User: The target is a Streptomyces SH3 domain-containing protein: MRMRAKVVTTIAAGLLAAAGMSAPTAAAVGQDTRAPASGQTVTNTWVYTWTSANIRSCASTQCSINYTVPANYELSAICWAHGQWVSQNGVSHDKWVLLGSGSSWIWGGLLKGNQTGNVPNQC

The starting binder is a nanobody: QVQLQESGGGSVQAGGSLRLSCVASGSTSSIRFIDWYRQAPGKQRELVAGIIRSGGTAYGDFVKGRFTISRDNAKNTVYLQMDSLKPEDTAVYYCAADRRVTDRTYEVYWGHGTQVTVSS

The predicted pose of the binder on its target:
């Protein structure tokens, strides 16, 4: 499943956050429960898992798991970044992919394709 | 142009069950996915469950096997069966759908939300 939450993050930063530079943790409450606006266009790269994968809150295996997806799952990706170095299944690198929610990450070694799941842009 | 309408929300006691429905109408042939999200006051919106066109499903970590997403393509409807409900499941639940526009762009559509309230 793609985390369409990436599109939701167009509004998840809420009224109180600048465009996604840092985690805006100012205690903005209440207004975030209104339905988001429909019809927003998202530009992305589609990526696909080759195995079941944990989708994490930051680019590290120590970060909490937001959700899990099975193999052959389609995800919407924004960009890639360096994170924790991971060695698994004969693959070893530190490239992590930011999903469209803007708050979810997957290690690129779990994606079909190159080390970033063929995501071209670095964050 | 896609319209999404949630239904099935309401109040239940902890341990109870609810079944939410999300009906899509309009230009539905280009819809790739329908997901359920929730948002409690003062909290970030979070994925509850999603289902992709091939039938694969994903669940938020907090779900712990309690919810099941399913789809009826003939009715353009996605369901969320919620069992073993807890007070922390209290939130507005939204469905969202992606409509493909190009290979690298899509539009996102949201329902207006349905309230779920779980009392202890």

Where do they meet?

Reply: With each chain numbered sequentially, the binder's CDR3 runs along target residues Ser38 to Trp46, pairing backbone to backbone. CDR1 meets target Arg2, Arg4, Trp46 and Glu74, CDR2 meets target Met1 and Tyr73, and the framework adds further contacts. All structures and binding effects here are computed, not measured.

User: Binder Tyr106 touches target Arg4, Asn44 and Trp46, hydrogen-bonds to Lys6 and Ser76, and pairs with Val42's backbone. How would predicted binding shift with Y106F?

Reply: It would likely weaken. Phe106 keeps the links to target Val42 and Trp46, but the side-chain hydrogen bonds vanish and the binder moves. A large ring may sit poorly here without a hydroxyl to anchor it. The starting design remains the template, the best so far.

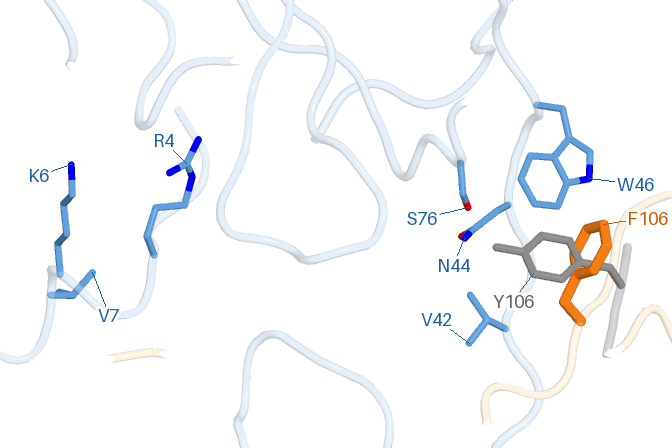
Y106F, with the old side chain gray, the new one orange, and target residues including Lys6, Trp46 and Ser76 blue. Here and below, any dashes link polar atoms that lie close in one sampled model; the text follows the consensus of the predictions, so the two can differ.

User: Would Y106L, replacing that same tyrosine, be expected to raise or lower binding?

Reply: Neither, most likely, so the template stays. Leu106 pairs with target Val42 and rests against Asn44 and Trp46. Its smaller, more flexible side chain may fit well enough to offset the lost hydrogen bonds.

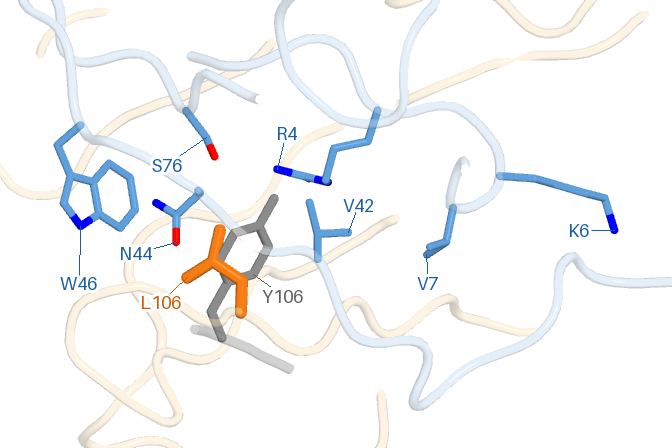
Y106L beside target Val42, Asn44 and Trp46.

User: Binder Val108 makes backbone hydrogen bonds to target Gly39 and Gln40. Is modelled binding preserved, improved or reduced following V108Y?

Reply: Greatly reduced, by prediction, and the variant cannot be placed reliably on the target. Valine favors extended strands, and a bulkier tyrosine may disturb the pairing.

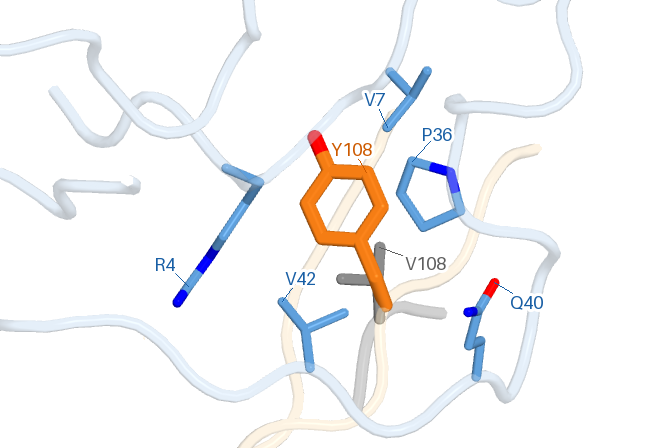
V108Y with target Pro36, Gln40 and Val42.

User: Binder Phe33 lies against target Arg2, Arg4, Trp46 and Glu74. Rate the predicted effect of F33E combined with Y106V.

Reply: Harmful, most likely. The binder shifts, Glu33 only grazes target Arg4 and Glu74, and Val106 keeps just target Val42 and Trp46. Losing both rings probably thins the packing, though neither mutation can be blamed alone.

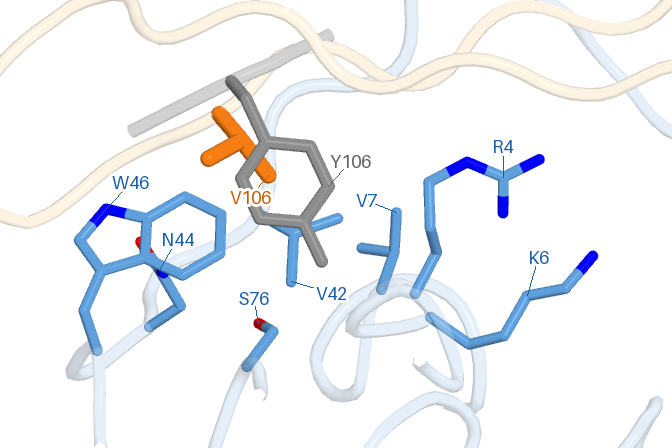
Y106V near target Val42, Trp46 and Ser76.

User: Binder Arg32 forms a salt bridge with target Glu74 but sits near the similarly charged Arg2. How would computed binding shift with R32Y?

Reply: It would probably not shift, and the template is unchanged. Tyr32 finds no lasting contact. Removing an attraction and a repulsion together may roughly cancel out.

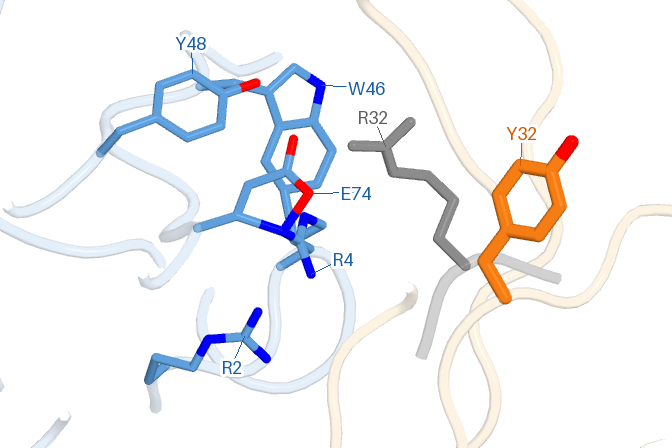
R32Y with target Arg2, Trp46 and Glu74.

User: Binder Gly56 just brushes target Tyr73, while binder Thr105 touches target Thr41 and Thr43. Would G56S with T105M be predicted to raise or lower binding?

Reply: Raise it, most likely, and this variant becomes the template. Ser56 settles against target Tyr73, and Met105 against target Thr41. Serine may fill a small gap beside the ring and methionine may cover the threonine's methyl group, but their contributions cannot be separated.

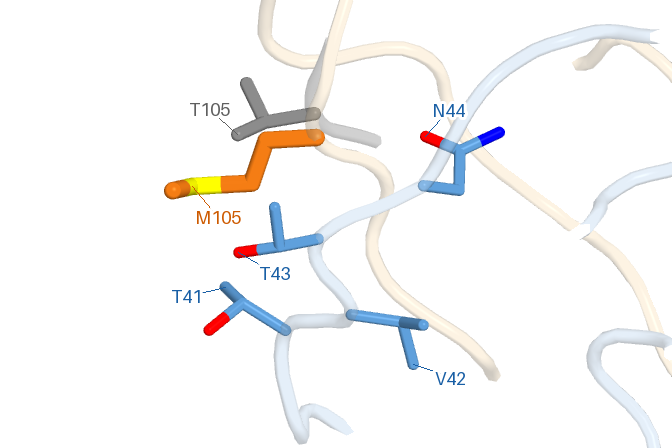
T105M alongside target Thr41 and Thr43.

User: With binder Ser56 now against target Tyr73, is modelled binding preserved, improved or reduced following S56N?

Reply: Predicted binding is sharply reduced. No dependable bound arrangement emerges, so it is only an inference that the larger amide lacks room or hydrogen-bond partners.

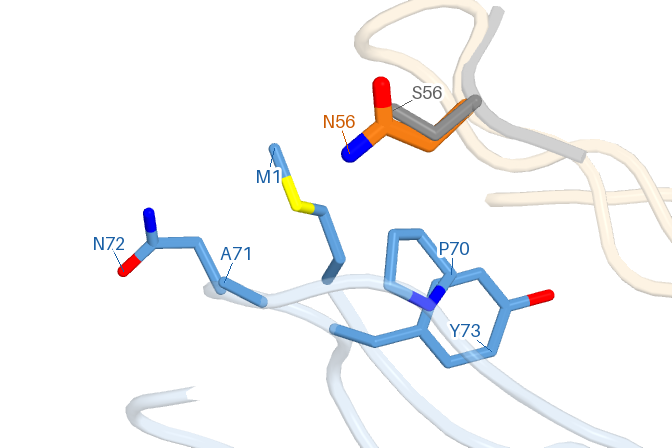
S56N near target Pro70, Asn72 and Tyr73.

User: Rate the expected effect of S56Y, at that same contact with target Tyr73.

Reply: Very harmful, most likely. Aromatic rings can stack, but this variant has no trustworthy placement either. Both larger replacements fare badly, suggesting limited space, and Ser56 stays.

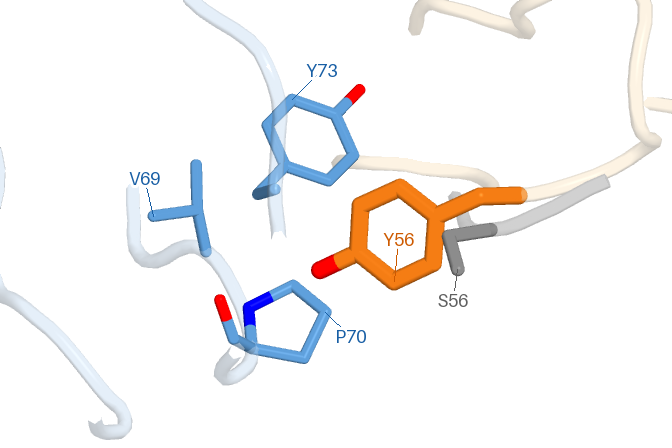
S56Y laid onto the earlier design's pose, with target Val69, Pro70 and Tyr73.

User: In the template, binder Phe33 touches target Trp46 and Glu74. How would predicted binding shift with F33I?

Reply: It would probably strengthen, and the mutation joins the template. Ile33 keeps contact with target Trp46, which binder Arg100 now reaches too. A smaller hydrophobic side chain may leave room for both.

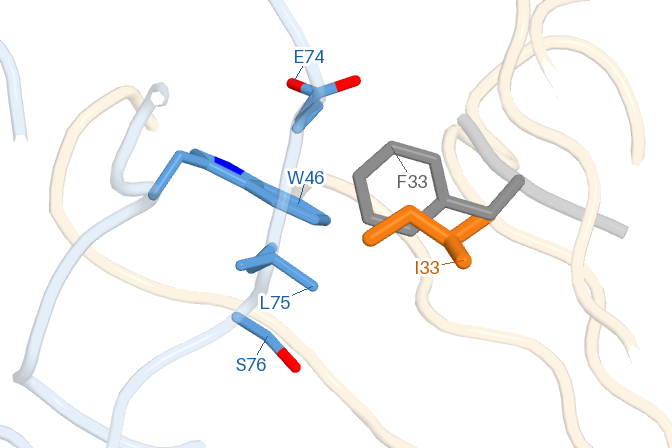
F33I beside target Trp46, Glu74 and Leu75.

User: Binder Gly50 hydrogen-bonds through its backbone to target Tyr73. Would G50R be expected to raise or lower binding?

Reply: Lower it considerably, most likely. The modelled complex is too uncertain to read contacts from. Glycine's lack of a side chain may be what lets the tyrosine approach.

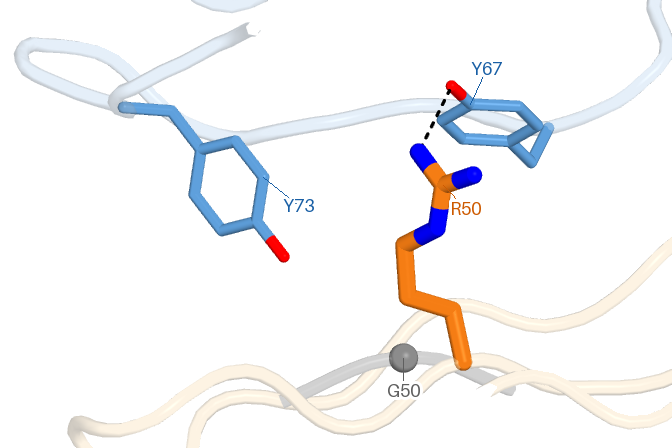
G50R with target Tyr67 and Tyr73.

User: Binder Arg104 pairs with the backbone of target Asn44. Is computed binding preserved, improved or reduced following R104T plus G50L, at that same glycine?

Reply: Much reduced, by prediction. Thr104 keeps the pairing, while Leu50 touches target Tyr67 and gives up the bond to Tyr73. The binder moves, its Ser56 leaving target Tyr73 and its Ile33 leaving target Trp46. Crowding at position 50 would fit both glycine replacements, though R104T may contribute.

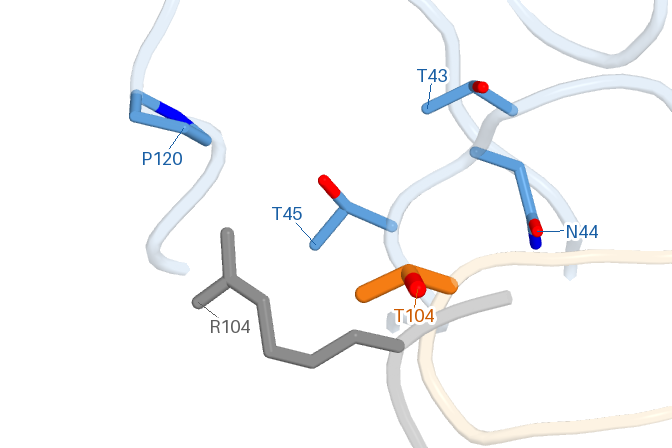
R104T near target Thr43, Asn44 and Thr45.

User: Binder Tyr106 now pairs with target Val42 and touches Asn44, Trp46 and Ser76. Rate the predicted effect of Y106L on this template.

Reply: Strongly beneficial, most likely, and it is carried forward. Leu106 nestles against target Trp46 and Ser76, and CDR3 slides along the target strand by two residues. Binder Leu106 now pairs with target Asn44, and binder Arg104 with target Trp46. Binder Arg45 also gains a hydrogen bond to target Ser103, while binder Ile33 leaves target Trp46.

Leucine seems to permit a better strand alignment. Since the same mutation looks neutral in the starting design, its benefit apparently depends on one or more of the intervening mutations.

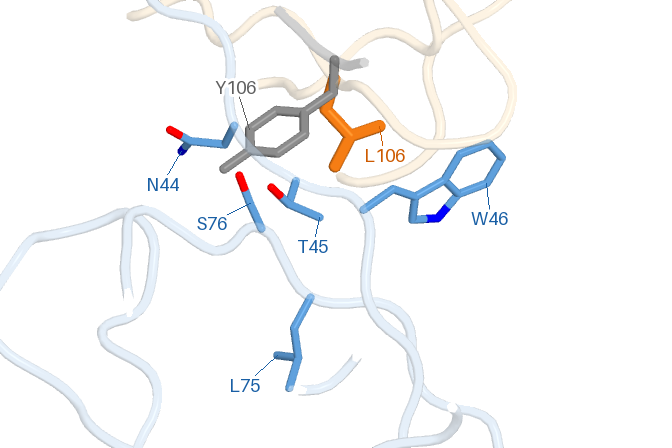
Y106L with target Asn44, Trp46 and Ser76, the old binder laid onto the new pose.

User: Binder Arg100 and Leu106 both touch target Trp46. How would modelled binding shift with R100V and L106D?

Reply: It would likely weaken a great deal. Val100 makes no stable contact. Asp106 touches target Trp46 and hydrogen-bonds to Asn44, but its backbone pairing slips back to Val42. A charge may be poorly tolerated in leucine's place, though losing the arginine could also matter.

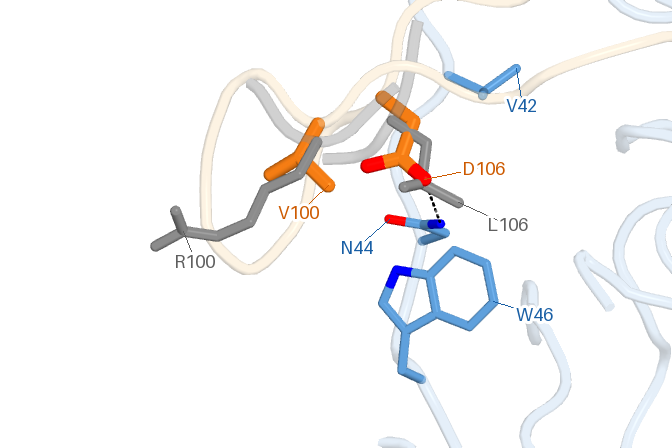
L106D and R100V with target Val42, Asn44 and Trp46, the old binder laid onto the new pose.

User: Would L106F, replacing the leucine against target Trp46 and Ser76, be predicted to raise or lower binding?

Reply: Lower it steeply, most likely. Phe106 still touches both, but pairs with target Val42 again, and binder Arg45 loses target Ser103. The ring appears to favor the earlier alignment, so hydrophobicity alone seems insufficient.

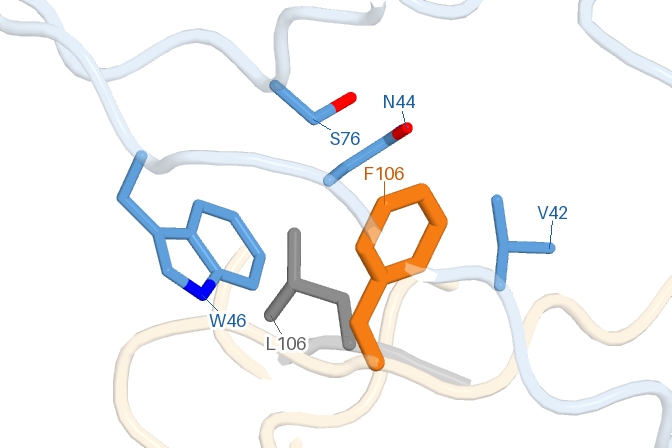
L106F with target Val42, Trp46 and Ser76, the old binder laid onto the new pose.

User: Binder Ile52 rests on target Tyr73 and Glu74, and binder Arg100 on target Trp46. Is predicted binding preserved, improved or reduced following I52H with R100L?

Reply: It is expected to be greatly reduced, and no reliable placement emerges. Polar histidine may suit the tyrosine less well, or leucine may lack arginine's reach, but there are no contacts to settle it.

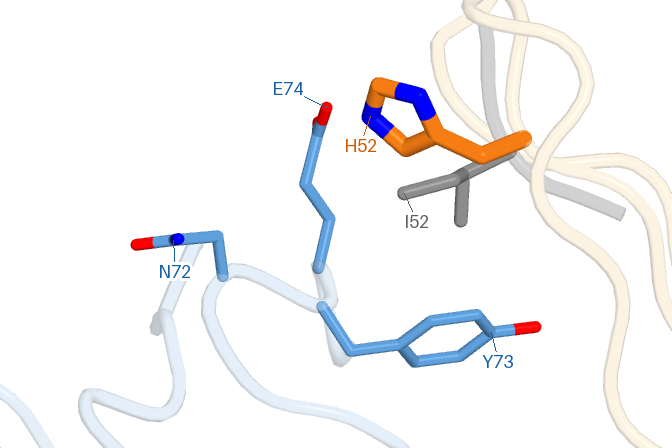
I52H laid onto the earlier design's pose, with target Asn72, Tyr73 and Glu74.

User: Which design comes out best, and what does this target want?

Reply: The variant carrying F33I, G56S, T105M and Y106L, predicted to bind far better than the start: QVQLQESGGGSVQAGGSLRLSCVASGSTSSIRIIDWYRQAPGKQRELVAGIIRSGSTAYGDFVKGRFTISRDNAKNTVYLQMDSLKPEDTAVYYCAADRRVTDRMLEVYWGHGTQVTVSS

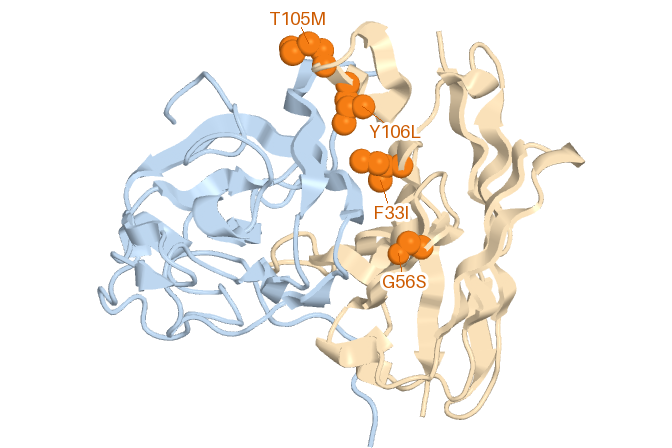
The final complex, with the target pale blue, the binder pale orange, and side chains that differ from the start as orange spheres.

The predictions favor a CDR3 that pairs with the target's strand, with binder Arg104, Leu106 and Val108 bonded through their backbones to target Trp46, Asn44 and Val42, respectively. Leucine is preferred at 106 once the other mutations are present. Binder Met105 lies against target Thr43, although its own contribution is unresolved.

Around target Tyr73, Glu74 and Leu75, they favor compact binder side chains: glycine at 50, a small residue such as serine at 56, and isoleucine at 33 and, less certainly, 52. Binder Arg32 and Arg100 flank target Trp46, and the framework reaches target Pro36, Tyr67 and Ser103.

They disfavor larger residues at binder positions 50 and 56, tyrosine at 108 and phenylalanine at 106. Acidic residues at 33 or 106 and replacements for Arg100 also look unfavorable, but only on the evidence of paired mutations.